Editing a nanobody against the YjcQ protein

The starting design was a nanobody (VHH) of 112 residues, lying against a mostly helical surface near the C-terminus of the YjcQ protein from Dethiosulfovibrio. All structures and outcomes described here were predicted, and none came from a binding measurement.

Target sequence: MMKLETKELVLVAIYTEYQKDLPKMESISPDSIGIDPQLFNVAICKLDNEGYIRDAVMVFAGDEAFPVVVRTSKVKITNTGIEYIEGLFEIERSSRRYDKVRKVAEKLVDNVASQVLIGYITQVLAGF

Starting nanobody: EVQLVESGGGLVQAGGSLRLSCVASGIDINTGMNAWYRQPPGNERDWVATILKDRTFLADSVKGRFTVSRDNAKNTLYLQMNSLEPEDTATYYCWDFKALIWGQGTLVTVSS

Modelled complex:
């Protein structure tokens, strides 16, 4: 049974959307992947700081350590982020994009906390 | 030859129930990921439900009303539809994510 931190769940969603011919990163939201809005914002901030994504727009209130607003429309996953997810899910780099997304769904199936995320992933698969 | 064949559609009054079946041949759906989609008249296909192993996932518009299940002995996927609304009117399709095939569809019409 695979257990993922919140930032890894968010990165999986970004990785999945990235596999589309025409990714729409604004589709990734707290509601669409079933994550608390504050935890989602913290996760985006952490992923950006750790070099797994870039170009997230983050707004901070005063001297707060984490953003109160996050916009994802211009977010890009980095090669480091891709390698991290593909290593975690044992995905071959040469696999077809459809097979990569299917493997993600299959590996997450027993993770109850990922149920909304799996629904998102299956909608992406339908778009292929 | 690999086939998915949907059945069980028809005309039903609002508030009624229907059970759709999708019989697979040439493939074993017990180990796969399968879904139900629907296409309302004049609209694009919409995702309804997915089953993967013994886990099920439902679109928000049908949560609490629809249930997806499998009968391993019959190689059959089911969609139980309860509390039907006119907005549920559509052709319903079965999908297999590994074989990448559709069934022919079965029409569900919900009258007020």
């Amino acid at each position: 049974m695979m257990k993922l931190e919140t930032k890894e769940l968010v990165l999986v969603a970004i990785y999945t959307e990235y596999q589309k011919d025409l990714p729409k990163m604004e589709s990734i939201s707290p509601d669409s992947i079933g994550i608390d809005p504050q935890l989602f914002n913290v996760a985006i901030c952490k992923l950006d700081n750790e070099g797994y994504i870039r170009d997230a727009v983050m707004v901070f209130a005063g001297d707060e350590a984490f953003p109160v607003v996050v916009r994802t429309s211009k977010v890009k996953i980095t090669n480091t982020g891709i390698e991290y997810i593909e290593g975690l899910f044992e995905i071959e780099r040469s696999s077809r994009r459809y097979d990569k997304v299917r493997k993600v769904a299959e590996k997450l199936v027993d993770n109850v906390a990922s149920q909304v995320l799996i629904g998102y992933i299956t909608q992406v698969l339908a778009g292929f | 030859e690999v086939q998915l064949v949907e059945s069980g559609g028809g005309l039903v009054q609002a508030g009624g129930s229907l059970r759709l079946s999708c019989v697979a041949s040439g493939i074993d759906i017990n180990t796969g990921m399968n879904a139900w989609y629907r296409q309302p008249p004049g609209n694009e296909r919409d995702w309804v439900a997915t089953i993967l192993k013994d886990r099920t996932f439902l679109a928000d518009s049908v949560k609490g009303r629809f249930t997806v299940s499998r009968d391993n002995a019959k190689n059959t996927l089911y969609l139980q539809m309860n509390s039907l609304e006119p907005e549920d009117t559509a052709t319903y399709y079965c999908w297999d994510f590994k074989a990448l095939i559709w069934g022919q569809g079965t029409l569900v019409t919900v009258s007020s």

Residues are numbered sequentially along each chain, not by an antibody scheme. The binder's CDR2 supplied much of the interface: Thr50, Leu52, Lys53, Arg55 and Phe57 spread over the target between Ala105 and Thr122, converging on Val109. CDR3 reached the target's Tyr98 and Leu125, and Met33 of CDR1 touched its Ala105. From the framework, Tyr37 rested on target Ala126, and Trp47 on target Gly119 and Gln123. Each mutant was made from, and compared with, the current lead, meaning the best design so far.

The first edit, L100F, enlarged a CDR3 leucine that lay against target Tyr98. Predicted binding was about the same, and the starting design remained the lead. The ring kept that contact and also reached target Phe128, so extra hydrophobic contact here brought no evident benefit.

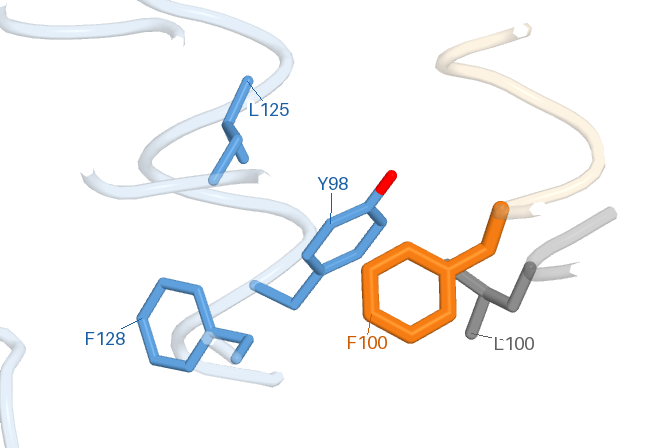
L100F beside target Tyr98, Leu125 and Phe128, with the old side chain in gray, the new one in orange and target residues in blue. Only one of the repeated predictions is pictured each time, with dashes for its possible hydrogen bonds; the description keeps to bonds found in a majority of the models.

F97M replaced a CDR3 phenylalanine that touched target Leu125 and hydrogen-bonded through its backbone to target Tyr98. The mutant was neither a better nor a poorer predicted binder and was set aside. Its placement was too uncertain to read contacts from, though the result hinted that the ring was dispensable.

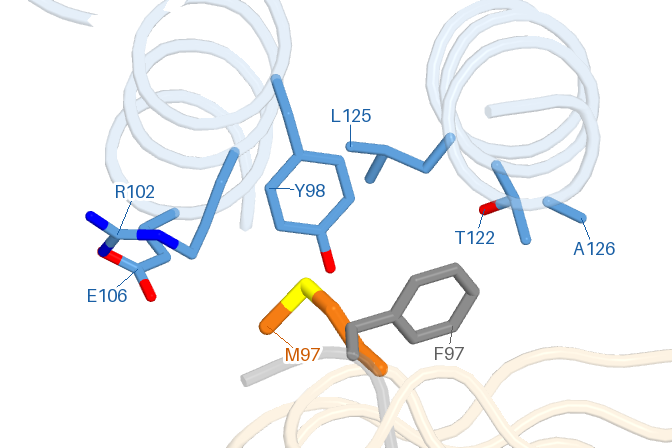
F97M with target Tyr98, Arg102, Thr122 and Leu125.

In CDR2, L52D put an acid in place of a leucine that covered target Ala105, Glu106 and Val109. The modelled interface deteriorated, so leucine stayed. No reliable pose emerged, but a carboxylate would probably be costly to bury beside valine and would be repelled by the target's Glu106.

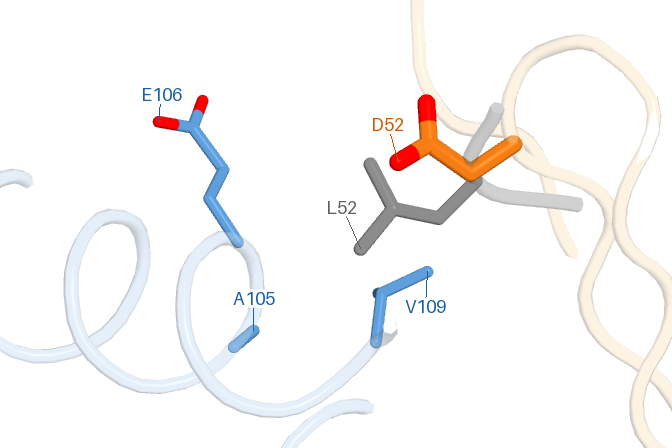
L52D facing target Ala105, Glu106 and Val109.

L100Q returned to the leucine on target Tyr98, this time with a polar amide. This mutant was a better predicted binder and became the current lead. Gln100 still lay against the tyrosine, while elsewhere binder Tyr37 gained a hydrogen bond to the backbone of target Ala126, binder Trp47 reached the same alanine, and binder Phe57 met target Gly119. Glutamine may suit a partly exposed position better than leucine does, although the added contacts all arose away from the edit.

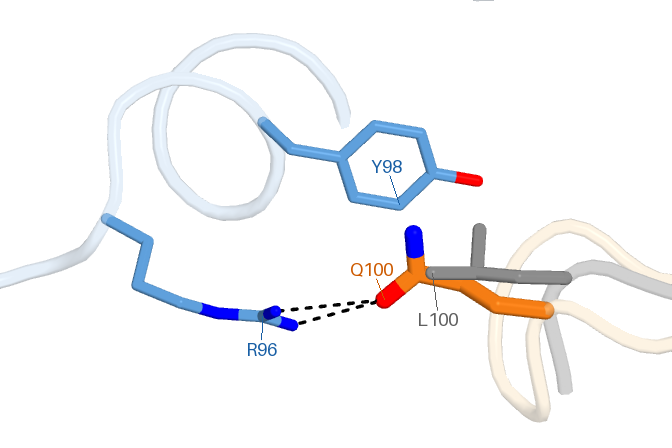
L100Q next to target Arg96 and Tyr98.

F57W enlarged the CDR2 ring that now sat on target Gln115, Ile118 and Gly119. The result was a far poorer predicted binder, and the edit was dropped. The complex could not be modelled with confidence; plausibly the indole was too bulky to lie against this helix.

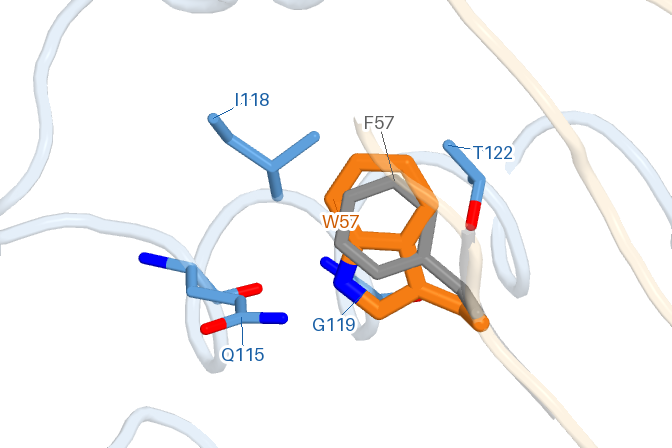
F57W laid onto the earlier design's pose, with target Gln115, Ile118, Gly119 and Thr122.

F57M offered the same three target residues a flexible chain in place of the ring. The modelled interface deteriorated sharply, again without a dependable pose. Bulk alone could not explain this, since methionine is smaller than phenylalanine, but its length and flexibility may have fitted the surface badly.

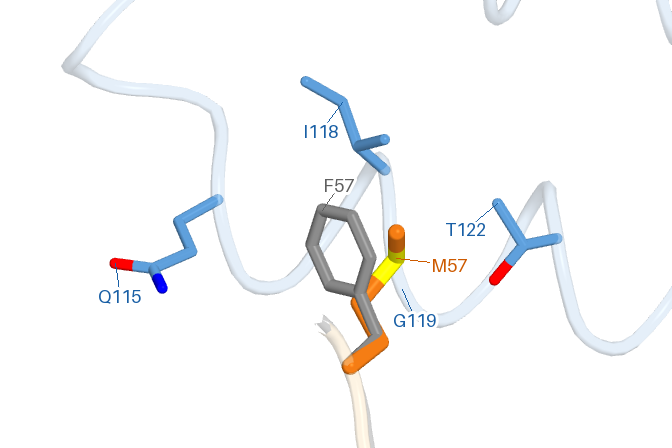
F57M superimposed on the earlier design's pose, near target Gln115, Ile118, Gly119 and Thr122.

F57Y added just a hydroxyl to that ring on the target helix. It gave a poorer predicted binder, and phenylalanine stayed. Tyr57 touched target Val109, Gln115 and Ile118 and hydrogen-bonded to the valine's backbone. Other contacts rearranged, with binder Trp47 trading target Ala126 for Gly119 and binder Met33 leaving target Leu125. Accommodating the longer side chain apparently cost more than the new bond returned.

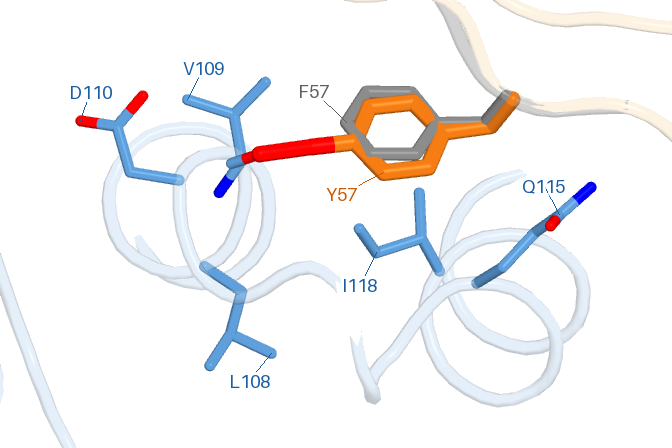
F57Y with the old binder laid onto the new pose, showing target Val109, Gln115 and Ile118.

L52Y placed an aromatic ring where the current lead's leucine touched target Ala105 and Val109. Predicted binding hardly changed, and the lead stood. The nanobody shifted, setting Tyr52 on target Glu106 and Val109. The backbone of binder Arg45 gained a hydrogen bond to target Gln123, while binder Trp47 lost its contact there; such gains and losses seem to have cancelled.

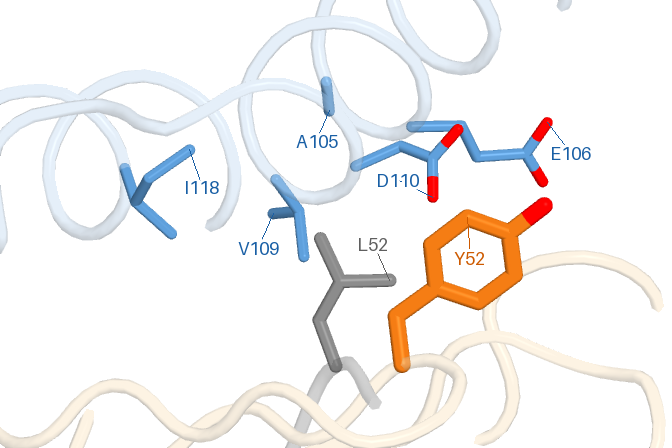
L52Y among target Ala105, Glu106, Val109 and Asp110.

K53M removed the charge from a CDR2 lysine that lay along target Val109 and formed a salt bridge with target Asp110. This was a much poorer predicted binder and was not kept. No trustworthy pose was available, but because methionine retains much of lysine's greasy length, the missing amino group was the likely cause.

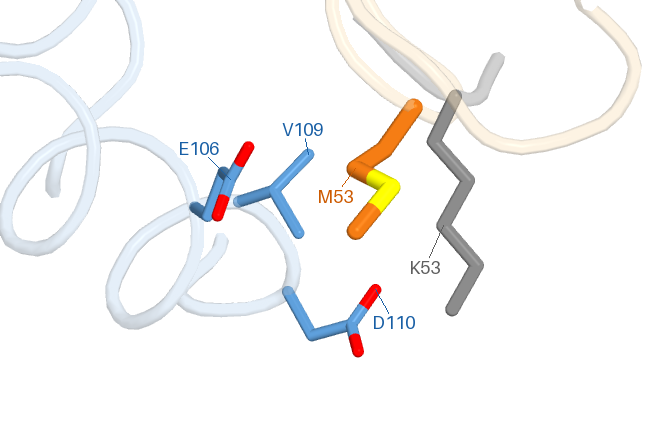
K53M laid onto the earlier design's pose, beside target Glu106, Val109 and Asp110.

T50K exchanged a small CDR2 residue, resting on target Thr122, for a long cationic one. The modelled interface deteriorated, and threonine was retained. The nanobody took a different pose, in which Lys50 formed a salt bridge with target Glu90 but also approached the like charge of target Lys107. The original site probably had no good place for a buried charge.

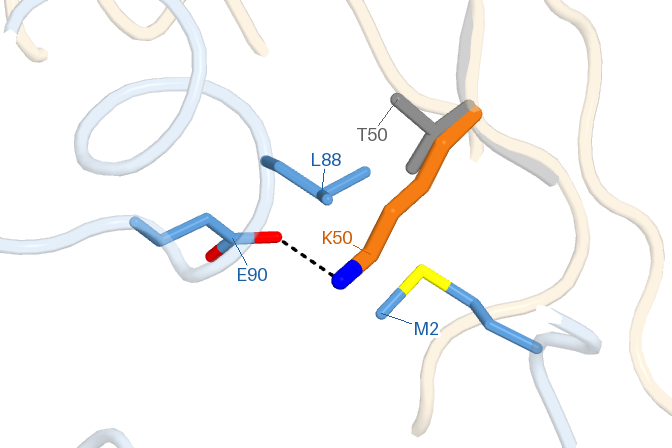
T50K with the old binder laid onto the new pose, showing target Met2, Leu88 and Glu90.

T50L presented target Thr122 with a hydrophobic side chain in place of the same threonine. The mutant came out level with the current lead and was not adopted. Leu50 kept the contact, and the pose shifted with the same exchanges elsewhere as in L52Y. This position seemed to tolerate added size more readily than positive charge.

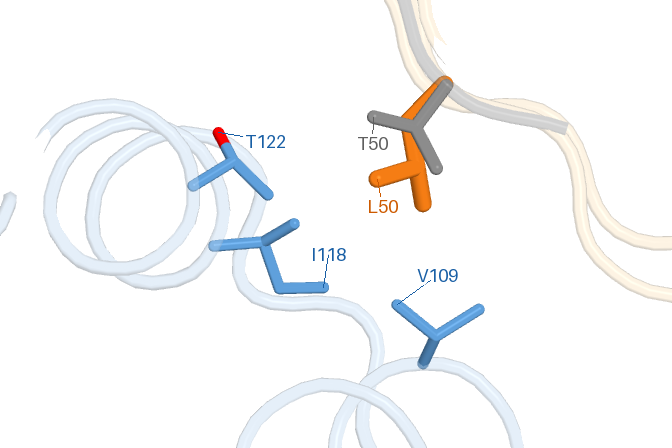
T50L with the old binder laid onto the new pose, near target Val109, Ile118 and Thr122.

R55F replaced a CDR2 arginine that leaned on target Val109 and hydrogen-bonded to the target backbone at Val109 and Asn111. A far poorer predicted binder resulted, so arginine stayed. The pose was unresolved, but a phenyl ring cannot make those hydrogen bonds, and it also removes a positive charge near the target's Asp110. Either loss could have mattered.

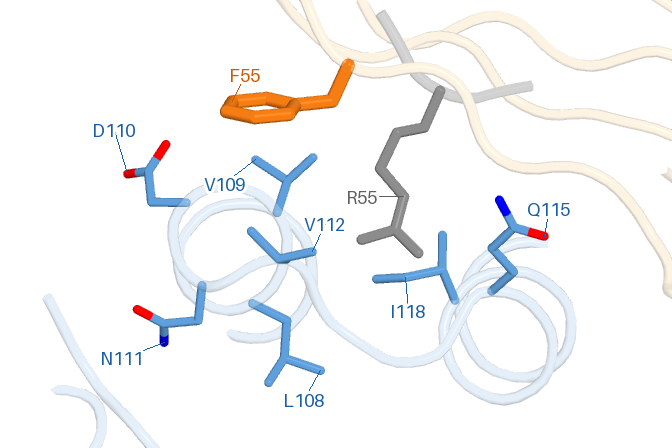
R55F alongside target Val109, Asp110, Asn111 and Val112.

K53A cut back to a methyl group the lysine that engaged target Val109 and Asp110. The modelled interface deteriorated severely, and the edit was discarded. There was no reliable structure to inspect. With both a long and a short neutral replacement faring badly, lysine's charged tip looked like the important feature.

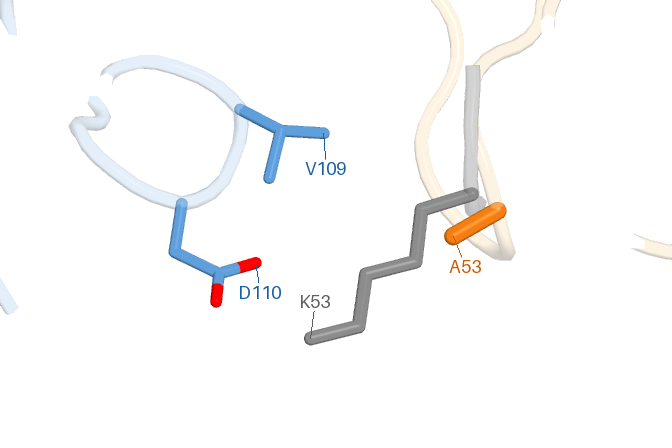
K53A opposite target Val109 and Asp110.

F97A removed the CDR3 ring that lay on target Tyr98 and Leu125, at the residue whose backbone bonded to that tyrosine. The modelled interface improved greatly, and this mutant, carrying L100Q as well, became the current lead. Ala97 kept only the backbone hydrogen bond. The nanobody shifted, bringing its Met33 and Tyr37 onto target Thr122, and the Tyr37 hydrogen bond moved from the target backbone at Ala126 to that at Thr122. A large side chain may have obstructed this seating, which would also explain why methionine had made no difference.

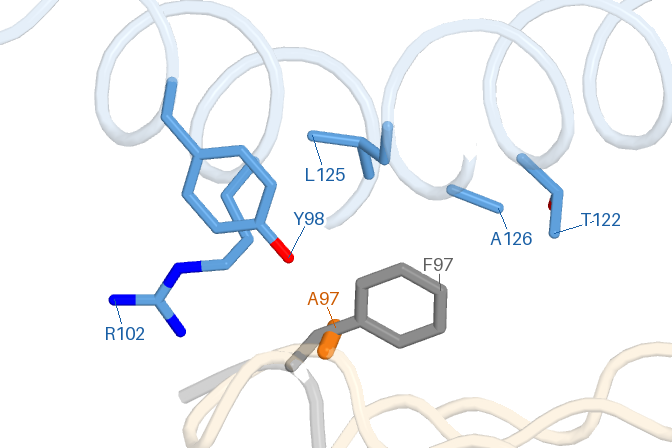
F97A with target Tyr98, Thr122, Leu125 and Ala126.

Q100E turned the amide lying on target Tyr98 into an acid. There was no appreciable change in predicted binding, and glutamine stayed. Glu100 held the tyrosine contact and formed a salt bridge with target Arg96, but it also came close to target Asp99. Repulsion probably offset the attraction.

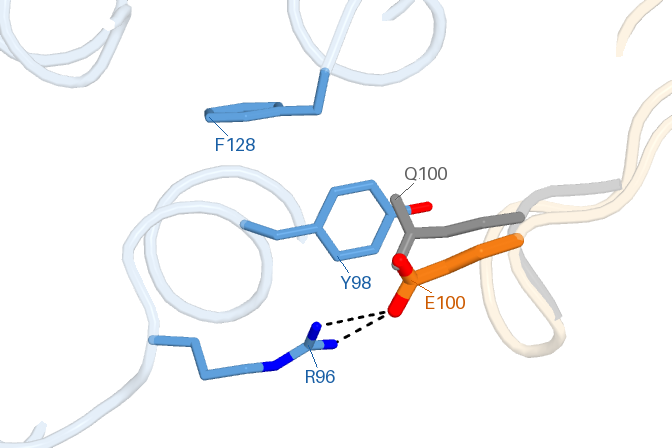
Q100E near target Arg96, Tyr98 and Phe128.

L52H brought a polar ring to the leucine's site on target Ala105, Glu106 and Val109. The modelled interface was about as good as before, leaving the lead unchanged. His52 gave up the alanine but hydrogen-bonded to target Asp110. Further hydrogen bonds appeared elsewhere, while binder Met33 lost target Thr122 and Leu125, which suggested an even trade of packing for polar contacts.

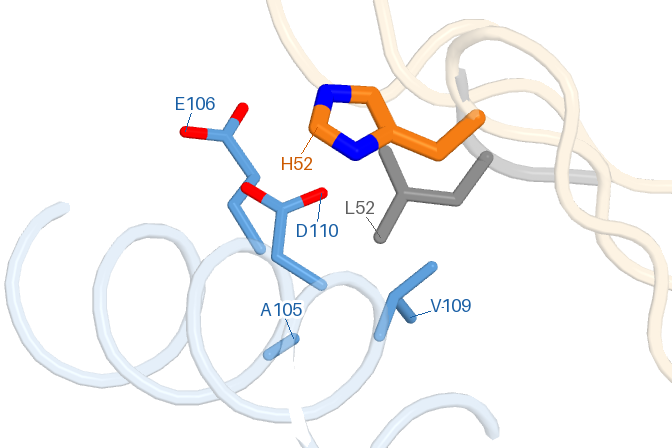
L52H against target Ala105, Glu106, Val109 and Asp110.

F57V put a short, branched side chain in place of the ring, which by now touched target Val109, Gln115 and Ile118. The mutant was a better predicted binder and took over as the current lead. Val57 kept the glutamine and isoleucine contacts. Given the results with tryptophan, methionine and tyrosine on an earlier lead, a compact side chain may fit this helix best. The contacts themselves did not explain the gain: binder Tyr37 stopped packing against target Thr122, and binder Asp54 moved near the like charge of target Asp110.

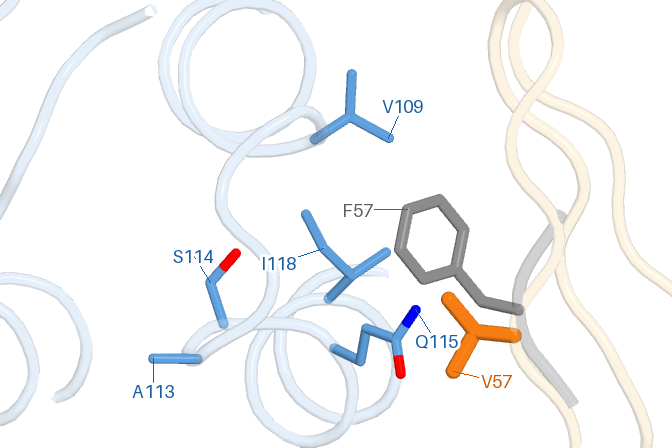
F57V beside target Val109, Gln115 and Ile118.

L52F substituted a phenyl ring for the leucine on target Ala105, Glu106 and Val109. The modelled interface deteriorated, and leucine was kept. Phe52 left the alanine and lay against target Glu106, Val109 and Asp110, while binder Met33 and Trp47 both lost target Thr122. Unlike tyrosine and histidine, this ring had no polar group to offer the acidic surroundings, which may be why it fared less well.

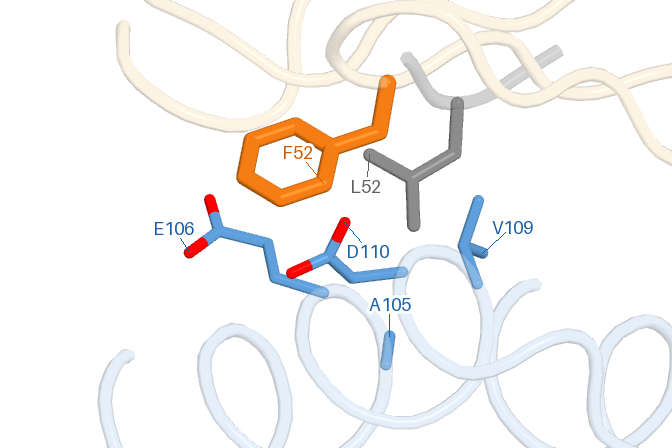
L52F with target Ala105, Glu106, Val109 and Asp110.

The best design overall combined L100Q, F97A and F57V. It was a far better predicted binder than the start, and its interface was modelled with confidence.

Final nanobody: EVQLVESGGGLVQAGGSLRLSCVASGIDINTGMNAWYRQPPGNERDWVATILKDRTVLADSVKGRFTVSRDNAKNTLYLQMNSLEPEDTATYYCWDAKAQIWGQGTLVTVSS

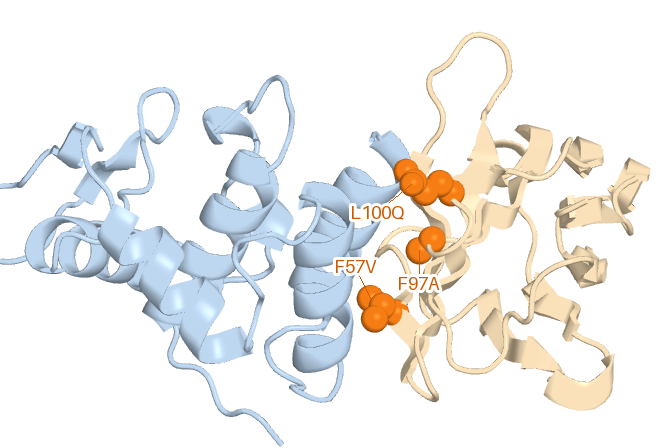
The whole final complex, with the target in pale blue, the binder in pale orange and the side chains changed by L100Q, F97A and F57V as orange spheres.

Against this target, the predictions favored a CDR2 gathered around the target's Val109, with positive charge facing the neighboring acids. Binder Lys53 and Arg55 tolerated none of the neutral replacements tried. In the final model, the lysine bonded to the backbone of target Glu106, and the arginine held the salt bridge to target Asp110. Binder position 52 suited leucine, which polar rings only matched, and position 50 accepted threonine or leucine. The binder's Met33, Tyr37, Trp47, Trp95 and Trp102 covered the target helix around Thr122 and Ala126, though none was tested by an edit.

The predictions also favored small side chains at two binder positions: valine at 57 against target Gln115 and Ile118, and alanine at 97, whose backbone bonded to target Tyr98. At binder position 100 they favored a polar residue, with the final glutamine lying on that tyrosine and hydrogen-bonding to target Arg96. They disfavored aspartate or phenylalanine at 52, lysine at 50, long or bulky side chains at 57, and loss of the basic residue at 53 or 55.